Side-chain substitutions in a nanobody designed against FlbT

The target is the flagellar biosynthesis repressor FlbT from an unclassified Tardiphaga, possibly a single domain of it: MPLKMTLEPQEWFMVGDTKVVNIWNEKAKLRIDGAAPILRQAHTMSEQDTDTPAKRVYLAVQLLYLGMTSNPEKYFILVESLLKENPAAGDTVRKANEQVAAGSYYGALREYRKIIEPRTALDIGG

The starting binder is a nanobody of 124 residues, numbered sequentially rather than by an antibody scheme: QVQLVESGGGLVQPGGSLRLSCAASGFTFDNYKMAWFRQAPGKEREGVSWLNLDGDRATYVDSVKDRFTISRHNANNTVYLQMNMLKPEDTAIYYCAAINVFLSPDDPSGSSYWGQGTQVTVSS

Predicted structure:
Amino acid sequence: MPLKMTLEPQEWFMVGDTKVVNIWNEKAKLRIDGAAPILRQAHTMSEQDTDTPAKRVYLAVQLLYLGMTSNPEKYFILVESLLKENPAAGDTVRKANEQVAAGSYYGALREYRKIIEPRTALDIGG
Amino acid sequence: QVQLVESGGGLVQPGGSLRLSCAASGFTFDNYKMAWFRQAPGKEREGVSWLNLDGDRATYVDSVKDRFTISRHNANNTVYLQMNMLKPEDTAIYYCAAINVFLSPDDPSGSSYWGQGTQVTVSS
């Protein structure tokens, strides 16, 4: 099934390892046919922003998802660091590893996004 | 501090070979696609070869296919360009580049880190 999306000016997304940018000064409506992995700009992680172990793991999964690497060794090393620093991530890692084993890298990205969202220092009674 | 330092250029006769090296530091090397570009006198800089993060998928401009081989050694932060069967039209300054496709078009750091280049001259 084709994917439909709207891009604001200068907004971009990834198709595999290729970036597509709307360089026009108005919204662009696109239809994408095919099975290539898609990741919108808002869900991408840049190395410069990886200031937590979870974000570093997310980037490793992102590279696997987009086909930029096929070698999961770095992912597993970074997962060990995540669990050491944040043992509470255990359930997230377990679910993400099931997704990775099933070849569902997008599912693993979704799992790690659950713990990457901004946290407030005083999120006590929410 | 990001550095890309090319070496291995020089003067060679047509049909000869050279191996270029590029030593990288100041960034996480194995997270970047690596590339070689070249610029001949009076021409625009052009892409020559690109290599994915793992070093197992290479792309080449048609004019160098079957003559040039890009490779990388991630443990040593080095990318290489083996150039065989060199022709006078291969004469150029060759640049190493590390490509970051996740940056916004508006990001001041741009899309690539660049080396200063190494001269390759093929002369009969």
């Amino acid at each position: 099934m084709p994917l439909k999306m709207t891009l604001e000016p200068q907004e971009w997304f990834m198709v595999g390892d290729t970036k597509v940018v709307n360089i026009w000064n108005e919204k662009a409506k696109l239809r994408i046919d095919g099975a290539a992995p898609i990741l919108r700009q808002a869900h991408t992680m840049s190395e410069q922003d990886t200031d937590t172990p979870a974000k570093r793991v997310y980037l490793a999964v992102q590279l696997l998802y987009l086909g930029m690497t096929s070698n999961p060794e770095k992912y597993f090393i970074l997962v060990e660091s995540l669990l050491k620093e944040n043992p509470a991530a255990g359930d997230t890692v377990r679910k993400a590893n099931e997704q990775v084993a099933a070849g569902s890298y997008y599912g693993a990205l979704r799992e790690y996004r659950k713990i990457i969202e901004p946290r407030t220092a005083l999120d006590i009674g929410g | 501090q990001v550095q890309l330092v090319e070496s291995g250029g020089g003067l060679v006769q047509p049909g000869g070979s050279l191996r270029l090296s590029c030593a990288a530091s100041g960034f996480t090397f194995d997270n970047y696609k690596m590339a070689w570009f070249r610029q001949a006198p009076g021409k625009e800089r052009e892409g020559v070869s690109w290599l994915n993060l793992d070093g197992d998928r290479a792309t080449y401009v048609d004019s160098v296919k079957d003559r040039f081989t890009i490779s990388r050694h991630n443990a040593n932060n080095t990318v290489y360009l083996q150039m065989n069967m060199l022709k006078p039209e291969d004469t150029a300054i060759y640049y190493c580049a590390a490509i970051n496709v996740f940056l916004s078009p508006d990001d001041p750091s741009g899309s690539s880190y660049w080396g200063q280049g190494t001269q390759v001259t093929v002369s009969s």

The site on the target includes helical residues such as Glu47, Gln48, Leu59, Leu63 and Lys74, the strand residues Trp12, Met14 and Lys19, and loop residues 44 to 46 and 68 to 71. All structures here are computed, so every effect on binding is a prediction rather than a measurement. Each mutant is compared with the parent, the best design up to that point, and substitutions always refer to the binder.

We begin with aspartate 30 to asparagine in CDR1, and the predicted effect is negative. Asp30 forms a salt bridge with target Lys74, whereas Asn30 holds no steady contact. The side chains are nearly the same shape, so the missing charge is the likely cause. New packing of binder Phe102 on target Leu59 does not compensate.

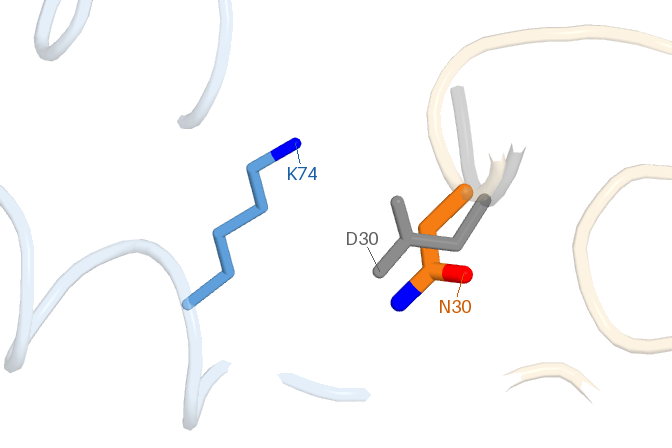
Aspartate 30 to asparagine beside target Lys74, with the old side chain gray, the new one orange and target residues blue. Each close-up shows one of several predicted models, with close polar atoms joined by dashes; the description keeps to bonds found in a majority of the models.

Combining threonine 28 to histidine, aspartate 54 to tyrosine and arginine 57 to glutamine gives a large predicted loss. In the parent, Thr28 hydrogen bonds to target Glu47, Asp54 to target Thr69 and Ser70, and Arg57 to the backbone of target Gly67. The mutant cannot be placed reliably on the target, and we cannot tell which substitution is responsible.

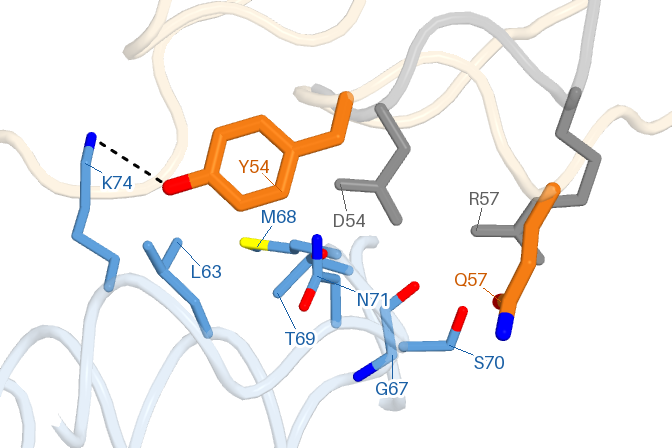
Aspartate 54 to tyrosine and arginine 57 to glutamine, with target residues including Gly67, Thr69 and Ser70.

Phenylalanine 102 to leucine, in CDR3, is computed to be unfavorable. The ring lies against target Met14, Gln62, Leu63, Leu66 and Met68, a mostly nonpolar surface. Leucine keeps Met14 but otherwise shifts to target Trp12 and Thr44. Binder Leu103 picks up target Gln48, while binder Asp30 loses its salt bridge, so the cost may lie in the wider rearrangement.

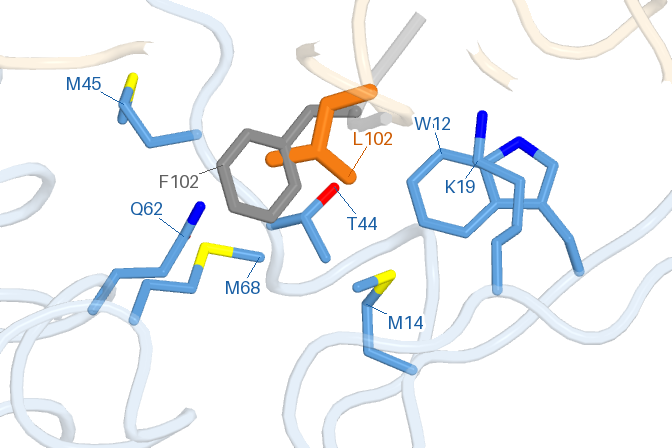
Phenylalanine 102 to leucine, with target residues including Trp12, Met14, Thr44 and Met68.

Lysine 33 to asparagine, in CDR1, brings a predicted gain, and this mutant becomes the parent. Lys33 gives up a salt bridge with target Asp17, and Asn33 has no stable partner. Elsewhere, binder Asn31 now rests against target Glu47, binder Asn100 hydrogen bonds to target Ser46, and binder Val101 trades target Met14 and Lys19 for Met68. Binder Thr28 loses its backbone bond to Glu47. Releasing the salt bridge may let the loops settle into a better overall fit.

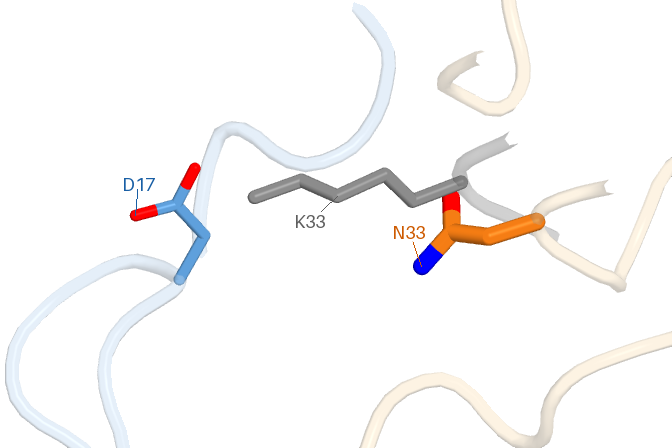
Lysine 33 to asparagine, with target Asp17.

For leucine 53 to valine, valine 101 to leucine and tyrosine 113 to phenylalanine together, the predicted effect is strongly negative. Leu53 in CDR2 and Val101 in CDR3 both cover target Leu63 and Met68, while Tyr113 only grazes target Gln48. No dependable pose emerges. Shrinking one side chain and enlarging another may spoil their shared fit, although neither is tested alone.

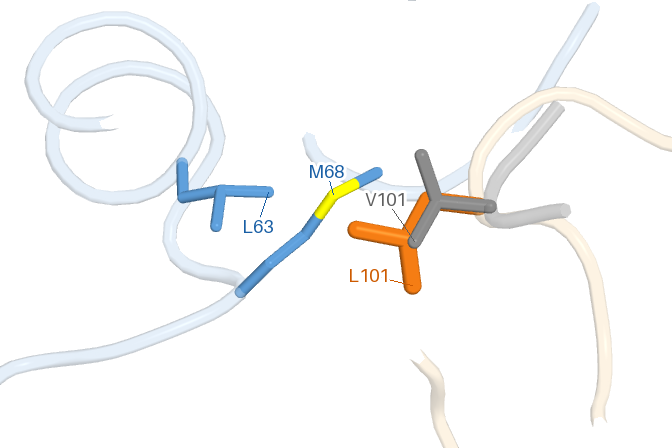
Valine 101 to leucine, with target Leu63 and Met68.

On its own, tyrosine 113 to phenylalanine is computed to be about neutral, and the parent stays. Without the hydroxyl, the faint contact with target Gln48 disappears. Binder Asp54 gains a hydrogen bond to target Ser70, and binder Asn100 loses its bond to target Ser46. This points toward positions 53 and 101 as the source of the previous loss.

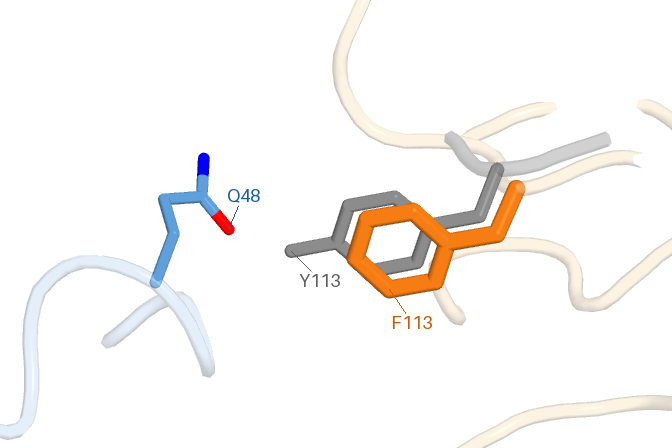
Tyrosine 113 to phenylalanine, with target Gln48.

A large predicted loss follows from aspartate 54 to serine in CDR2. Asp54 lies against target Thr69 and hydrogen bonds to it and to the backbone of Ser70. Serine keeps none of this, and binder Asn31 also loses its bond to target Lys74. A carboxylate can accept several hydrogen bonds at once, and the shorter, neutral serine probably cannot hold this target loop in the same way.

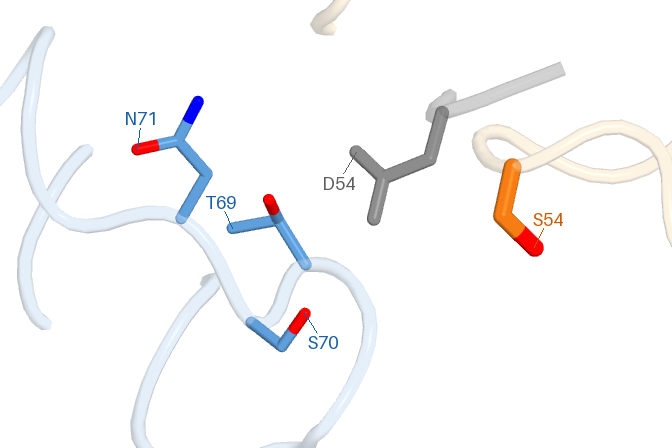
Aspartate 54 to serine, with target Thr69, Ser70 and Asn71.

Asparagine 31 to tryptophan, in CDR1, is computed to be favorable and is carried forward. Asn31 touches target Glu47 and hydrogen bonds to Lys74. The indole gives up that bond but contacts both residues, along with target Arg56, Leu59, Ala60, Leu63 and Leu78. It likely fills a nonpolar pocket among the helices that asparagine leaves largely empty. Binder Thr28 also regains its backbone bond to Glu47 and adds a hydrogen bond to Arg56, while binder Asp54 adds one to target Ser70.

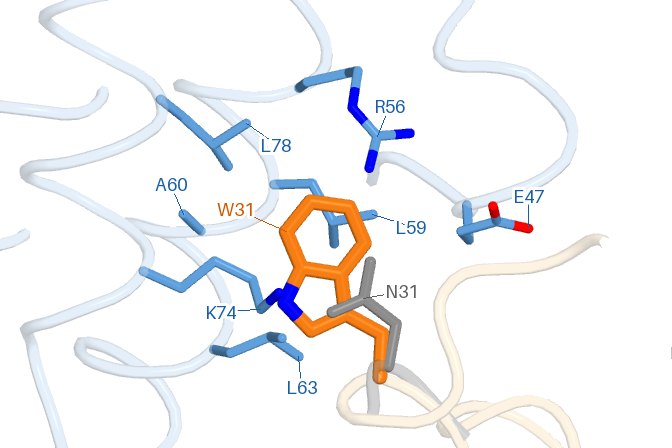
Asparagine 31 to tryptophan, with target Glu47, Arg56, Leu59, Ala60, Leu63, Lys74 and Leu78.

With isoleucine 99 to alanine, the predicted effect is negative. Neither residue makes steady contact with the target, yet binder Trp31 loses target Ala60, and binder Ser111 loses its backbone hydrogen bond to target Gln48. Ile99 may support the binding loops from within the nanobody.

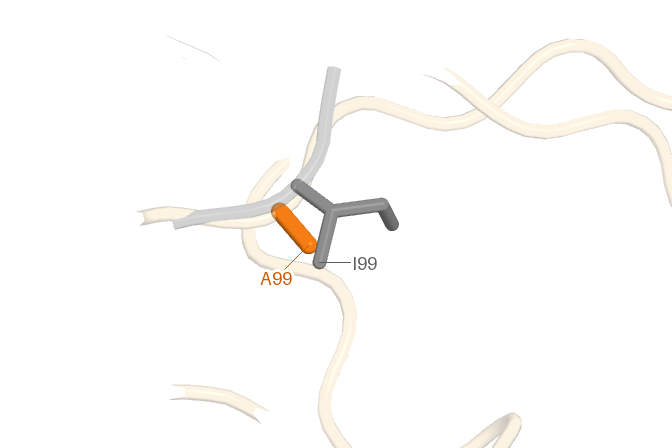
Isoleucine 99 to alanine, with no target residue close enough to be drawn.

Phenylalanine 102 to aspartate, serine 111 to tyrosine and tyrosine 113 to phenylalanine are together computed to be very unfavorable. In this parent, Phe102 sits on target Trp12, Met14 and Thr44, with a backbone hydrogen bond to Lys19, and both Ser111 and Tyr113 hydrogen bond to target Gln48. The mutant has no trustworthy pose. A carboxylate on a nonpolar surface is a plausible cause, but the other substitutions may contribute.

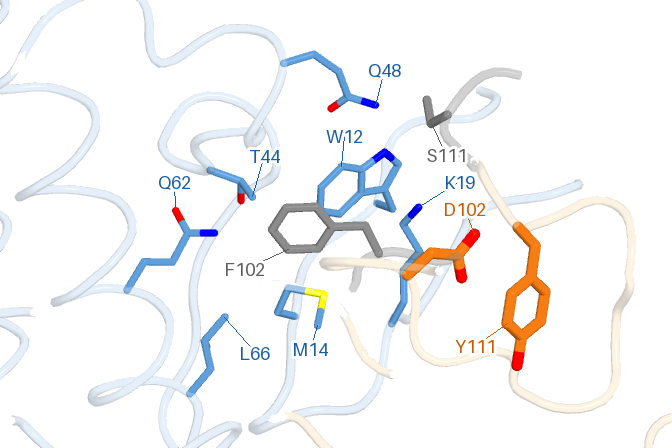
Phenylalanine 102 to aspartate and serine 111 to tyrosine, with target residues including Trp12, Met14 and Gln48.

Serine 111 to tyrosine alone produces a predicted loss. The backbone bond to target Gln48 disappears, and the ring finds no lasting contact. Binder Thr28 loses its backbone bond to target Glu47, and binder Trp31 loses target Ala60. Even a backbone contact can depend on the side chain, perhaps because extra bulk shifts the loop.

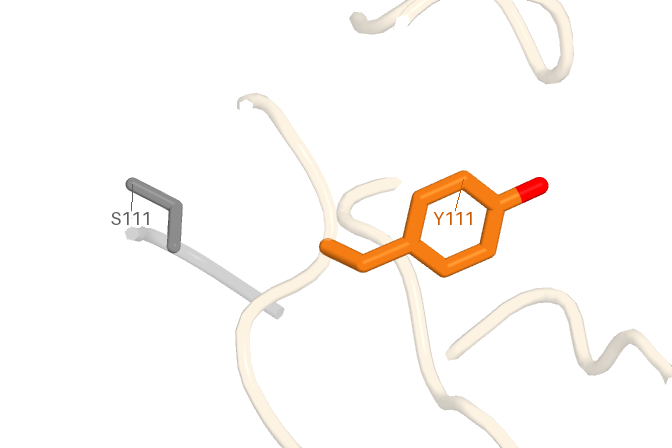
Serine 111 to tyrosine, with the old binder laid onto the new pose and no target residue near enough to draw.

The next mutant joins leucine 103 to aspartate, serine 104 to aspartate and aspartate 106 to serine. Its predicted effect is positive, and all three pass into the new parent. None of these CDR3 positions touches the target steadily before or after, so the contacts do not explain the gain. Loop shape or the added negative charge could matter, but no single substitution can be credited.

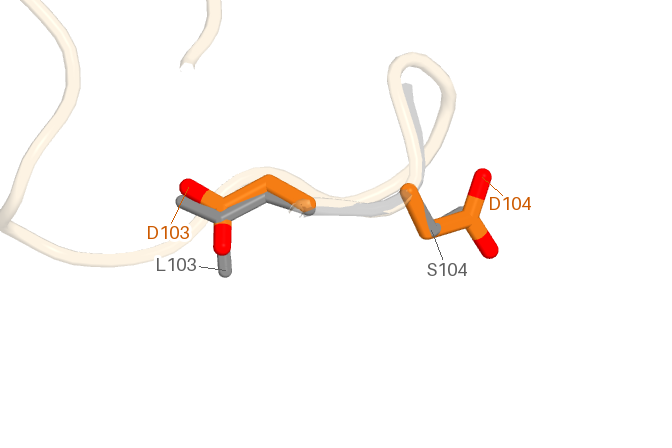
Leucine 103 to aspartate and serine 104 to aspartate, with no target residue within drawing range.

Phenylalanine 102 to arginine leads to a predicted loss. Arginine retains the packing on target Trp12 and Thr44 and the backbone bond to Lys19, but loses Met14. Its aliphatic stem can partly stand in for the ring, while its charged tip probably suits this surface poorly.

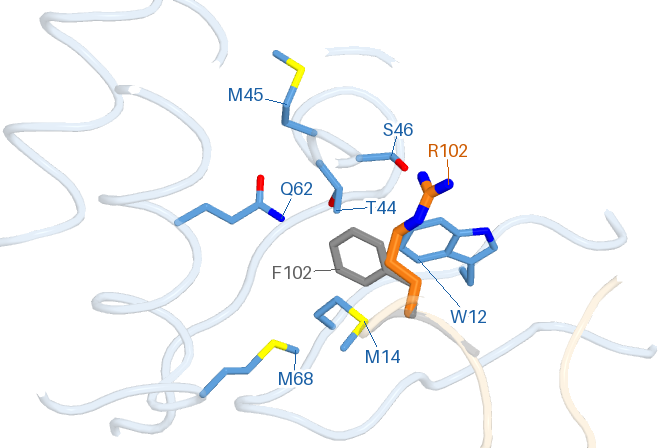
Phenylalanine 102 to arginine, with target residues including Trp12, Met14 and Thr44.

In the current parent, phenylalanine 102 to leucine leaves predicted binding essentially unchanged and is not adopted. Leucine lets go of target Thr44 but keeps Trp12, Met14 and the backbone bond to Lys19. The same substitution is unfavorable in the starting design, where the ring has different neighbors. Here, a sizable nonpolar side chain appears to be enough.

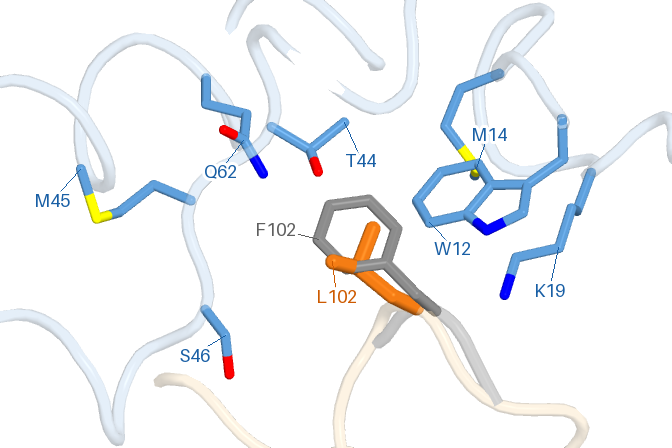
Phenylalanine 102 to leucine, with target residues including Trp12, Met14, Lys19 and Thr44.

Tryptophan 31 to phenylalanine has a roughly neutral predicted effect, so tryptophan stays. The smaller ring keeps all the indole's partners except target Arg56, which also loses its hydrogen bond with binder Thr28. Covering the pocket's nonpolar core seems to matter more than reaching Arg56.

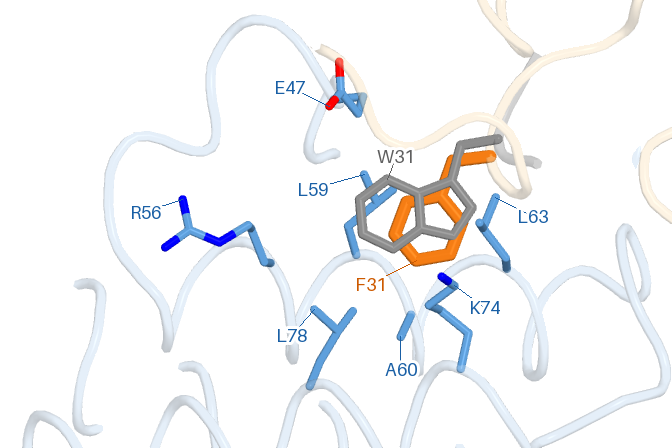
Tryptophan 31 to phenylalanine, with target residues including Arg56, Leu59, Leu63 and Leu78.

Tryptophan 31 to leucine, tyrosine 32 to histidine and phenylalanine 102 to glutamate add up to a large predicted loss. They remove the aromatic ring from the helical pocket, replace a tyrosine that hydrogen bonds to target Glu47, and put a charge where the parent meets target Trp12 and Met14. The modeled pose is too uncertain to interpret, and any of these could contribute.

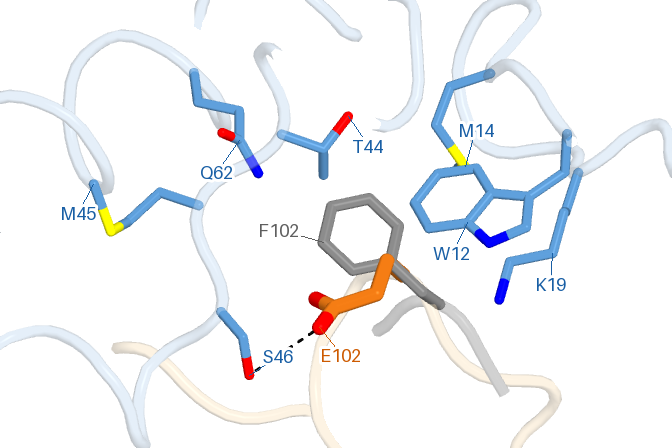
Phenylalanine 102 to glutamate, with target residues including Trp12, Met14 and Thr44.

When threonine 28 to arginine, aspartate 30 to tyrosine and tyrosine 32 to lysine are combined, the predicted effect is sharply negative. Thr28 hydrogen bonds to target Glu47 and Arg56, whereas Arg28 brings a like charge close to Arg56. Tyr30 still touches target Lys74 and bonds to Thr69, but cannot form the salt bridge. Lys32 does pair with Glu47, and binder Phe102 gains target Met68, while binder Trp31 and Asn100 lose target Ala60 and Ser46, respectively. Taken together, CDR1 probably becomes too positive for a surface bearing Arg56 and Lys74.

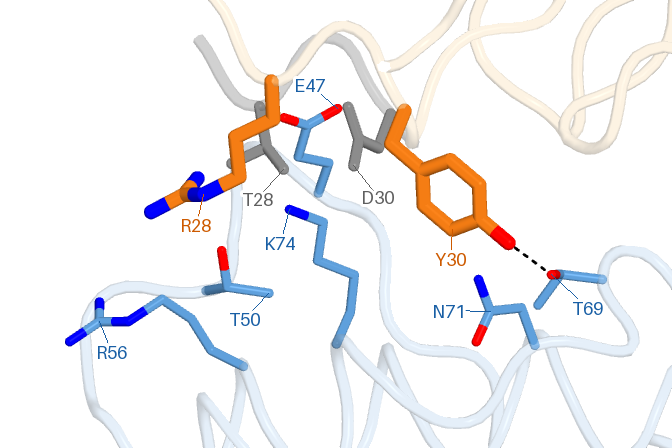
Threonine 28 to arginine and aspartate 30 to tyrosine, with target residues including Glu47, Arg56, Thr69 and Lys74.

A mutant with asparagine 100 to aspartate, phenylalanine 102 to valine and serine 111 to tyrosine is computed to be strongly unfavorable. Asp100 loses the hydrogen bond to target Ser46, Val102 leaves the Trp12 surface and only brushes target Asp17 and Lys19, and Tyr111 loses target Gln48. Binder Val101 moves from target Leu63 and Met68 to Met14 and Lys19. CDR3 appears to slip as a whole, and the individual effects cannot be separated.

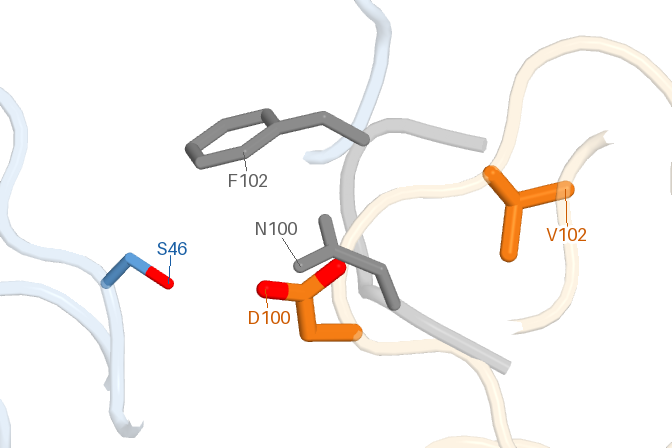
Phenylalanine 102 to valine and asparagine 100 to aspartate, with target Ser46 and the old binder laid onto the new pose.

The best design carries lysine 33 to asparagine, asparagine 31 to tryptophan, leucine 103 to aspartate, serine 104 to aspartate and aspartate 106 to serine. It shows a large predicted gain over the start, with a confidently modeled interface: QVQLVESGGGLVQPGGSLRLSCAASGFTFDWYNMAWFRQAPGKEREGVSWLNLDGDRATYVDSVKDRFTISRHNANNTVYLQMNMLKPEDTAIYYCAAINVFDDPSDPSGSSYWGQGTQVTVSS

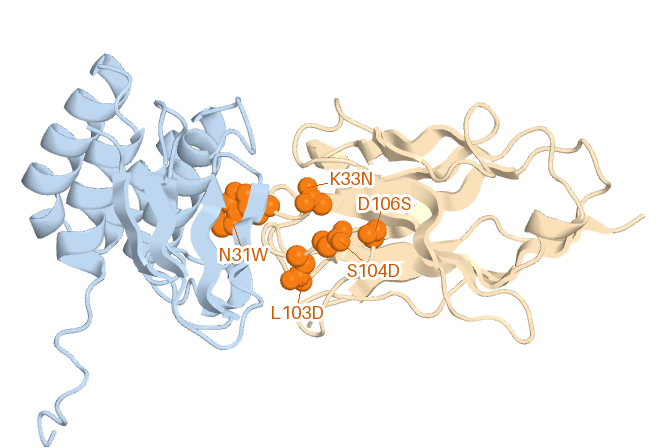
The whole final complex, with the target pale blue, the binder pale orange and side chains that differ from the start as orange spheres.

For this target, the predictions favor tryptophan or phenylalanine at binder position 31, in the pocket lined by target Leu59, Ala60, Leu63 and Leu78. They favor phenylalanine, or leucine in the later parent, at position 102 against target Trp12 and Met14. Aspartate is preferred at position 30 for target Lys74 and at position 54 for target Thr69 and Ser70. Binder Leu53 and Val101 cover target Leu63 and Met68, binder Thr28 and Tyr32 bond to target Glu47, and binder Asn100 bonds to target Ser46, although these are changed only in combinations.

The predictions also favor asparagine over lysine at position 33, isoleucine at 99, serine at 111, and Asp103, Asp104 and Ser106 as a set. They argue against charge at position 102, bulk at 111, removal of either interface aspartate and, less certainly, added positive charge near target Arg56.